The target is a DUF1488 domain-containing protein from Burkholderiaceae, possibly one domain of it: MPDFAPSVSADESRINFRLSQAIGFTQCVITRETLEVHFWLSPRADASRMLKVFADGRDRIVAVAERRMRTRPGPLIRLASNDFTARC

The starting design is a 93-residue minibinder: SSFKKSSYKEFKKEGGNPEELGDELDNILDYLDDVVEELEEKYGLSPESIKKIRKVVVKFLMKLSKMSKEARAEFKEEMRKKILALIKHLAKN

Backbone model:
């Protein structure tokens, strides 16, 4: 379970998480801005609240990350606000 | 924070069950508490405007609490857009 545990960056600008695949893992990040714009994260939220908001939105975040992997694979998938505007 | 507390109280008064929403209720109200506080400080939202915002928020929370988990994700996005549009409109004067 530690391999899938999300973590907040030291500057609180993003959350790092892993996406489980049939073979191996893909490293992912989601920006604080994305959480604020699309997931109800308070602009003044601390790291604990960021994790709470991430957990609440996990299914949608994972679905978007999986879509990104299919269209533009790479060693790091960075989810930004634009990734959530096309097919919310 | 007065907007979160008053909205929570009104939600319960209208028959809402905070346990049904759990973390979603806290996340939504924390977000709106900060947004309302910031815009009140910058633009001087009137008490009447804050009351209008609260009524709309509670109405949406009541609807949200009666939805399945699957339906809530899309509704929360529409809810956020409409509430922010209302706040932006009221903050302009």
């Amino acid at each position: 379970m530690p391999d899938f545990a999300p973590s907040v960056s030291a500057d609180e600008s993003r959350i790092n998480f892993r996406l489980s695949q049939a073979i191996g893992f893909t490293q992912c990040v989601i920006t604080r801005e994305t959480l604020e714009v699309h997931f109800w994260l308070s602009p003044r939220a601390d790291a604990s609240r960021m994790l709470k908001v991430f957990a609440d939105g996990r299914d949608r975040i994972v679905a978007v990350a999986e879509r990104r992997m299919r269209t533009r694979p790479g060693p790091l998938i960075r989810l930004a606000s634009n990734d959530f505007t096309a097919r919310c | 924070s007065s907007f979160k507390k008053s909205s929570y109280k009104e939600f319960k008064k209208e028959g809402g069950n905070p346990e049904e929403l759990g973390d979603e209720l806290d996340n939504i109200l924390d977000y709106l508490d900060d947004v309302v506080e910031e815009l009140e400080e910058k633009y001087g939202l009137s008490p009447e405007s804050i009351k209008k915002i609260r009524k709309v928020v509670v109405k949406f929370l009541m609807k949200l609490s009666k939805m399945s988990k699957e339906a809530r994700a899309e509704f929360k996005e529409e809810m956020r857009k409409k509430i922010l549009a209302l706040i932006k409109h009221l903050a302009k004067n």

The site centers on a target loop running from Phe39 to Arg44, with neighboring helices presenting Val37, Arg49, Lys52, Val53, Asp56 and Arg60. The binder meets it with helices 2 and 4. Every structure and binding effect here comes from computation, not measurement. Each design alters the best so far, called the incumbent.

## Design 1: E77Q

Binder Glu77, on helix 4, forms a salt bridge with target Arg60. With glutamine there, predicted binding is about the same, and the incumbent stays. Gln77 only grazes target Val37 and His38, while contacts around target Asp56 rearrange. The bridge appears dispensable.

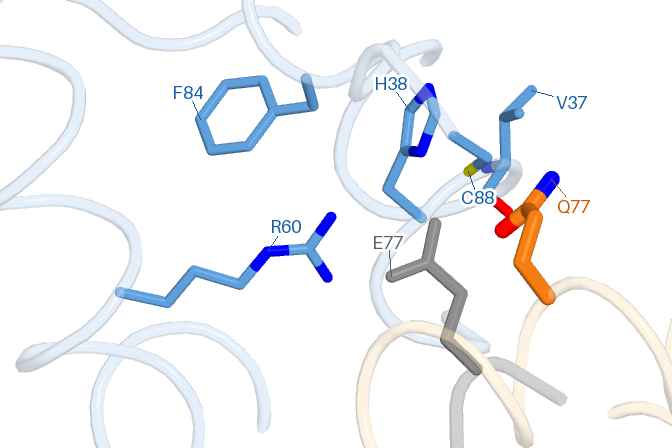
E77Q with target Val37, His38 and Arg60; the old side chain is gray, the new one orange and the target's residues blue. Dashes in these pictures mark polar contacts in a single prediction; the text counts only contacts that most of the models share.

## Design 2: R80Q

Binder Arg80, also on helix 4, packs against target Val37 and Trp40 and hydrogen-bonds to the Val37 backbone. The change strengthens predicted binding and is carried forward. Gln80 still touches Trp40 and bonds to the target backbone at Glu36 and Trp40. An amide both donates and accepts hydrogen bonds, which may suit exposed backbone better than arginine, a donor only.

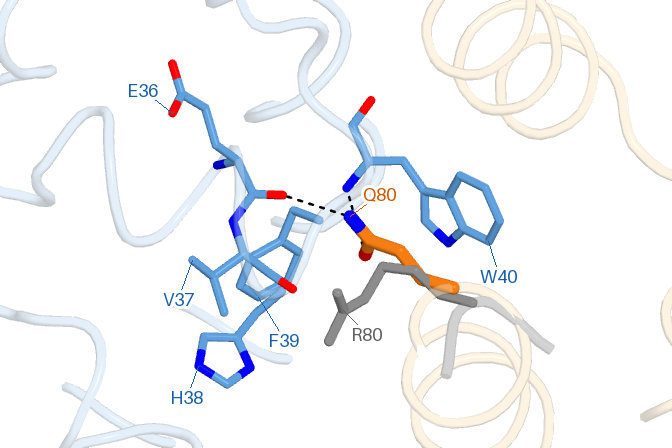
R80Q beside target residues Glu36 through Trp40.

## Design 3: E24S

On helix 2, binder Glu24 lies against target Asp56, pairing two negative charges. Predicted binding is far stronger with serine, and this becomes the incumbent. Ser24 hydrogen-bonds to Asp56, so a small hydroxyl probably turns repulsion into attraction.

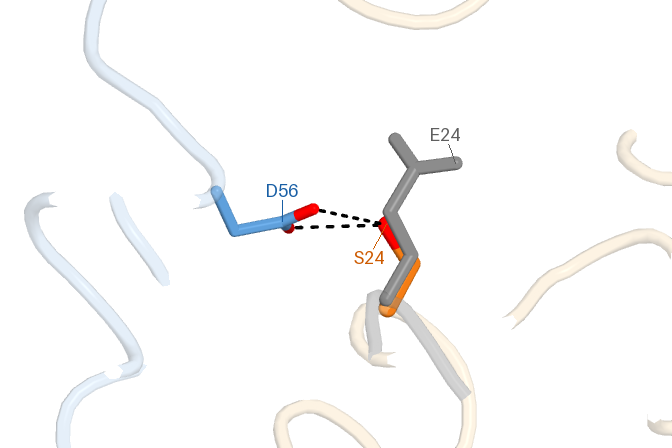
E24S with target Asp56.

## Design 4: E40K

Binder Glu40, on helix 2, has no lasting contact with the target. Reversing its charge leaves predicted binding essentially unchanged, and the incumbent stands. Lys40 finds no partner either, and the bridge from binder Glu37 to target Arg44 disappears at no evident cost.

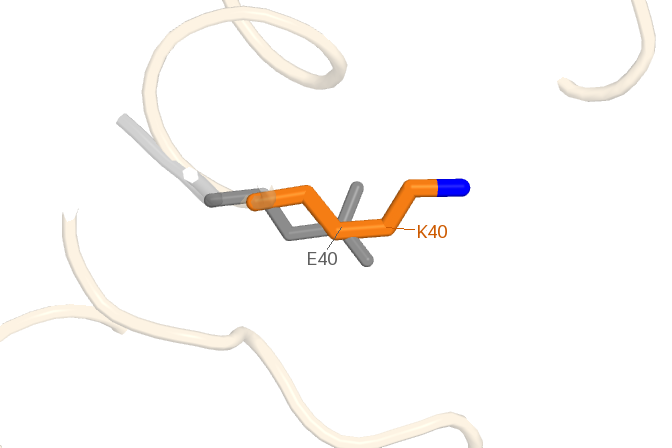
E40K, with no target residue near enough to draw.

## Design 5: I28K

Binder Ile28, on helix 2, packs against target Trp40. Lysine makes predicted binding far weaker and is discarded. No reliable pose emerges, so its contacts cannot be read. A flexible, charged chain is plausibly a poor substitute for a shaped hydrophobic surface.

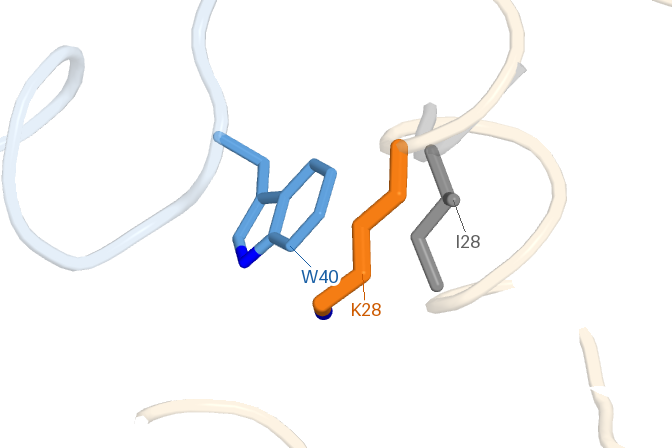
I28K with target Trp40.

## Design 6: Q80I

The incumbent's Gln80 touches target Trp40 and bonds to the backbone of Glu36, Phe39 and Trp40. Predicted binding falls sharply with isoleucine, so glutamine stays. Ile80 makes no consistent contact, the binder shifts, and its Leu32 and Lys76 lose hold of Trp40. A side chain unable to hydrogen-bond seems to release an anchor.

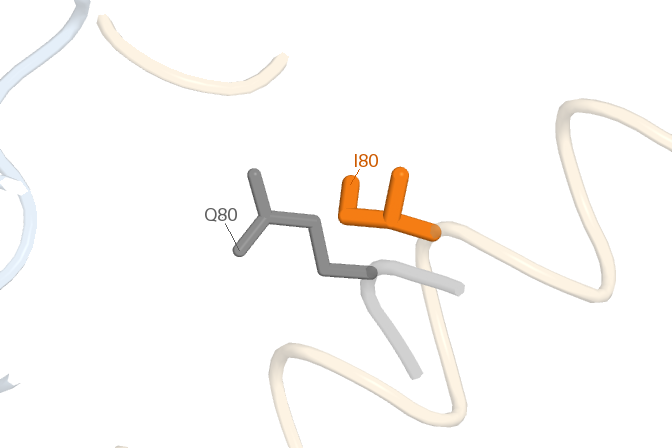
Q80I with the two binders superimposed and no target residue near enough to draw.

## Design 7: N27S

Binder Asn27, on helix 2, rests on target Val53. Serine gives weaker predicted binding and is not kept. Ser27 merely brushes target Trp40, Arg49 and Val53, suggesting it is too short to fill the space.

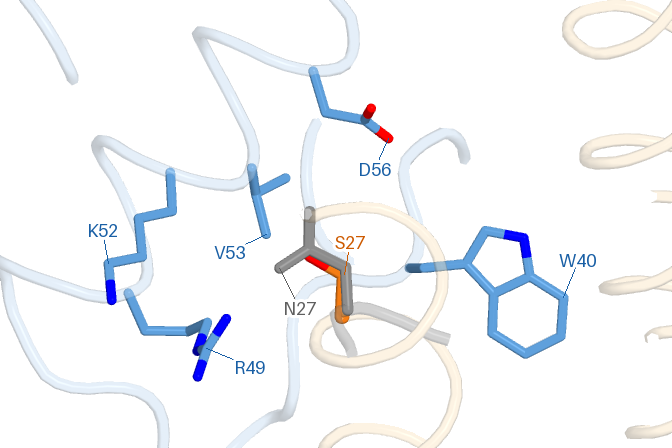
N27S among target Trp40, Arg49, Lys52, Val53 and Asp56.

## Design 8: E37A

Binder Glu37, on helix 2, forms a salt bridge with target Arg44. Trimming it makes little difference to predicted binding, and the incumbent remains. Ala37 has no steady partner. Exposed ion pairs often contribute little, because water solvates the separated charges well.

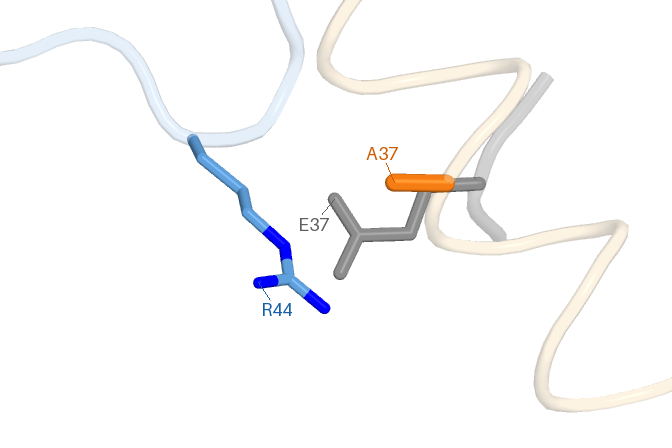
E37A with target Arg44.

## Design 9: E77A

This change returns to binder Glu77, which pairs with target Arg60. Predicted binding holds level, leaving the incumbent in place. Ala77 scarcely reaches Arg60. Together with E77Q, this suggests the position needs neither charge nor length.

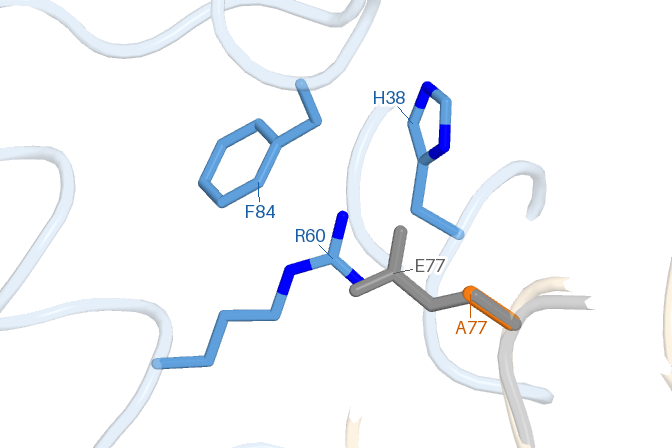
E77A with target His38, Arg60 and Phe84.

## Design 10: I28W

Here tryptophan replaces binder Ile28, which lies against target Trp40. The result is far weaker predicted binding, and isoleucine stays. The variant has no dependable pose. Hydrophobicity alone seems insufficient, perhaps because a bulky ring cannot fit.

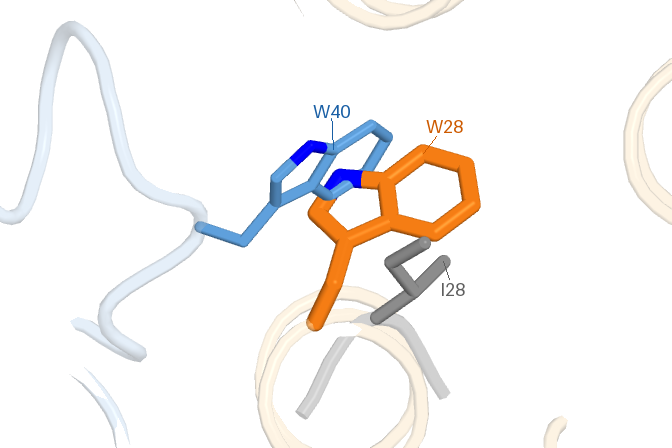
I28W overlaid on the incumbent's pose, with target Trp40.

## Design 11: D23E

Binder Asp23, on helix 2, only skims target Asp56. Lengthening it has no appreciable effect on predicted binding, so the incumbent is retained. Glu23 packs against Asp56, but the added contact may be offset by their shared charge.

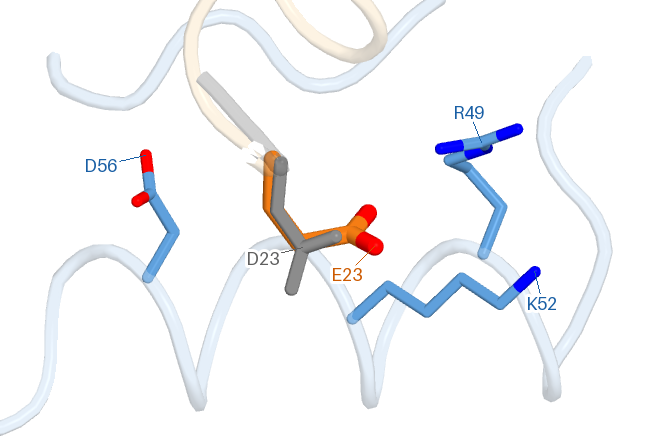
D23E with target Arg49, Lys52 and Asp56.

## Design 12: Q80F

Phenylalanine replaces binder Gln80, which bonds to the target backbone and touches Trp40. Predicted binding is much weaker, and the change is dropped. Phe80 packs against target Val37 and Trp40 but cannot make the side-chain hydrogen bonds. Both nonpolar replacements fare badly, so those bonds probably matter more than packing.

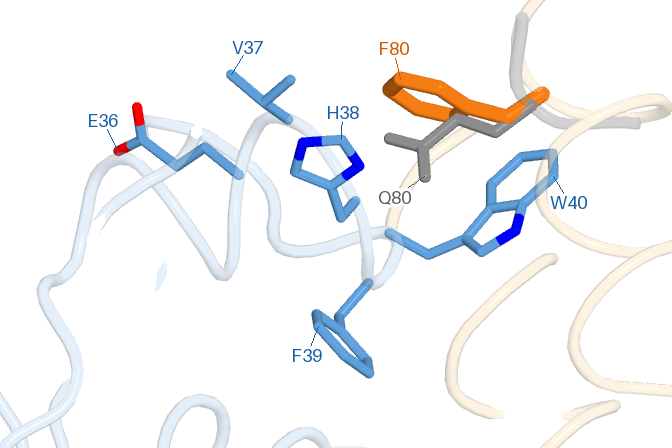
Q80F beside target residues Glu36 through Trp40.

## Design 13: D30W

Binder Asp30, on helix 2, lies against target Arg49. Tryptophan weakens predicted binding greatly and is set aside. Trp30 still touches Arg49, but the pose moves: binder Tyr31 leaves target Leu41, and binder Leu32 leaves target Trp40. The ring's bulk may pry the helix off the loop, and losing the negative charge may also hurt.

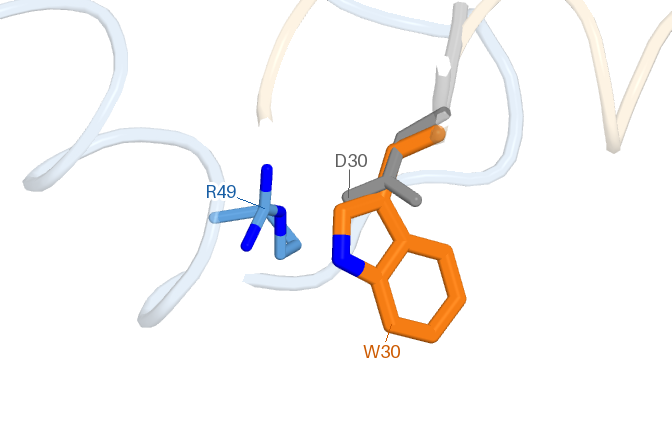
D30W with target Arg49.

## Design 14: S24K

The incumbent's Ser24 hydrogen-bonds to target Asp56. With lysine, predicted binding is far weaker, so serine stays. Yet Lys24 packs against Asp56 and forms a salt bridge, so the contacts do not explain the loss. Since serine outperforms long side chains of either charge, small size may be what counts.

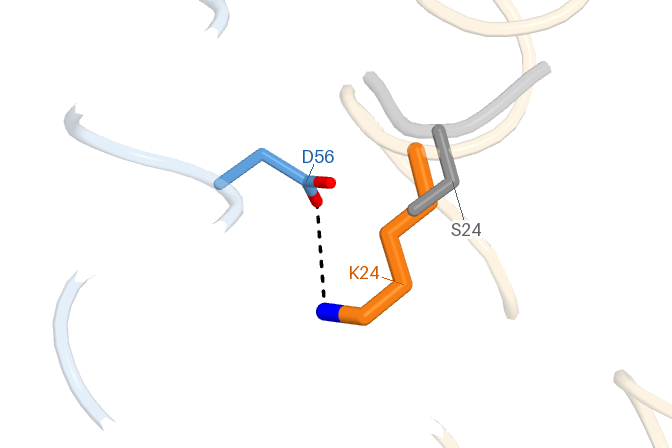
S24K with target Asp56.

## Design 15: I28T

Threonine takes the place of binder Ile28 against target Trp40. Predicted binding drops steeply, and the incumbent stands. Thr28 still touches Trp40 and is branched like isoleucine, but is smaller and more polar. With lysine and tryptophan also faring poorly, the position appears to need both the right size and a nonpolar surface.

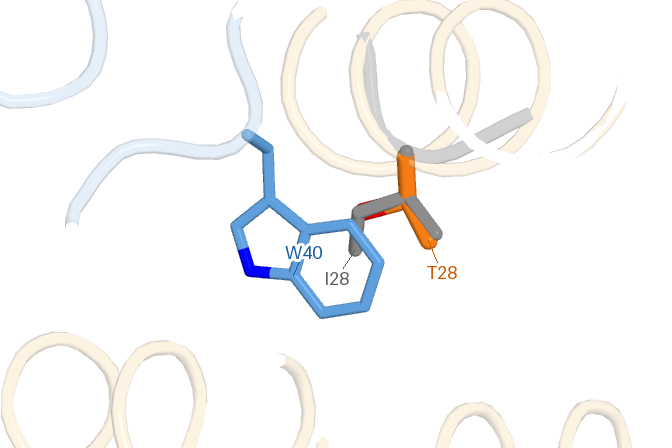
I28T with target Trp40.

## Design 16: D34V

Binder Asp34, on helix 2, hydrogen-bonds to target Ser42, packs against Ser42 and Arg44, and forms salt bridges with Arg44 and Arg49. Valine yields stronger predicted binding and is adopted. Val34 packs against target Ser42 and Pro43, while binder Asp26 and Asn27 take up Arg49. Nonpolar contact with the loop may be worth more than the lost polar bonds, especially with Arg49 satisfied elsewhere.

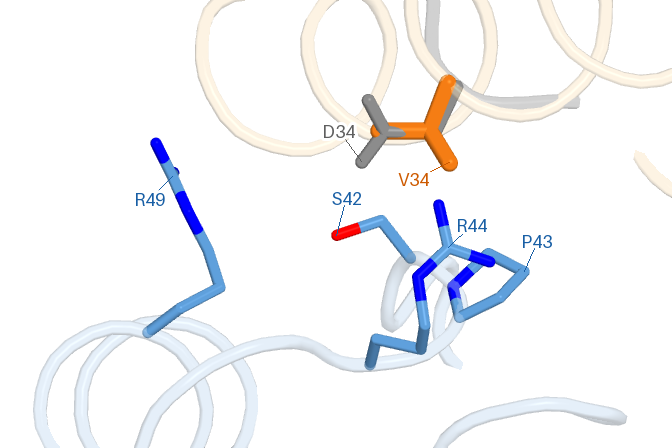
D34V with target Ser42, Pro43, Arg44 and Arg49.

## What the target wants

The best design carries E24S+D34V+R80Q, with a confidently modelled interface and far stronger predicted binding than the start: SSFKKSSYKEFKKEGGNPEELGDSLDNILDYLDVVVEELEEKYGLSPESIKKIRKVVVKFLMKLSKMSKEARAEFKEEMQKKILALIKHLAKN

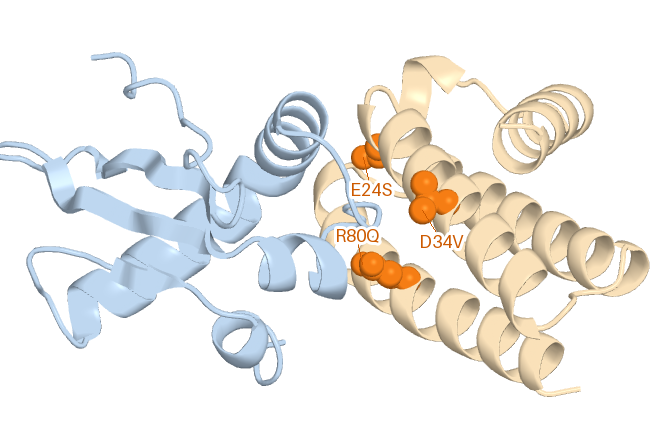
The final complex, with the target pale blue, the binder pale orange and side chains that differ from the start as orange spheres.

The predictions favor a close fit around target Trp40, provided by binder Ile28, Tyr31, Leu32 and Met79. Of these only Ile28 is tested, and it tolerates none of the charged, larger or more polar replacements tried. Beside this cluster, binder position 80 does best with an amide that bonds to the target backbone.

Elsewhere on the binder, the predictions favor a small hydroxyl at 24 facing target Asp56, asparagine over serine at 27 against target Val53, and valine over aspartate at 34 against target Ser42 and Pro43. Binder positions 23, 37, 40 and 77 are indifferent to the changes tried.

The choices to avoid are long charged side chains at binder position 24, nonpolar ones at 80, and bulky rings at 28 or 30. On this surface, fit and backbone hydrogen bonds appear to be better guides to predicted binding than salt bridges.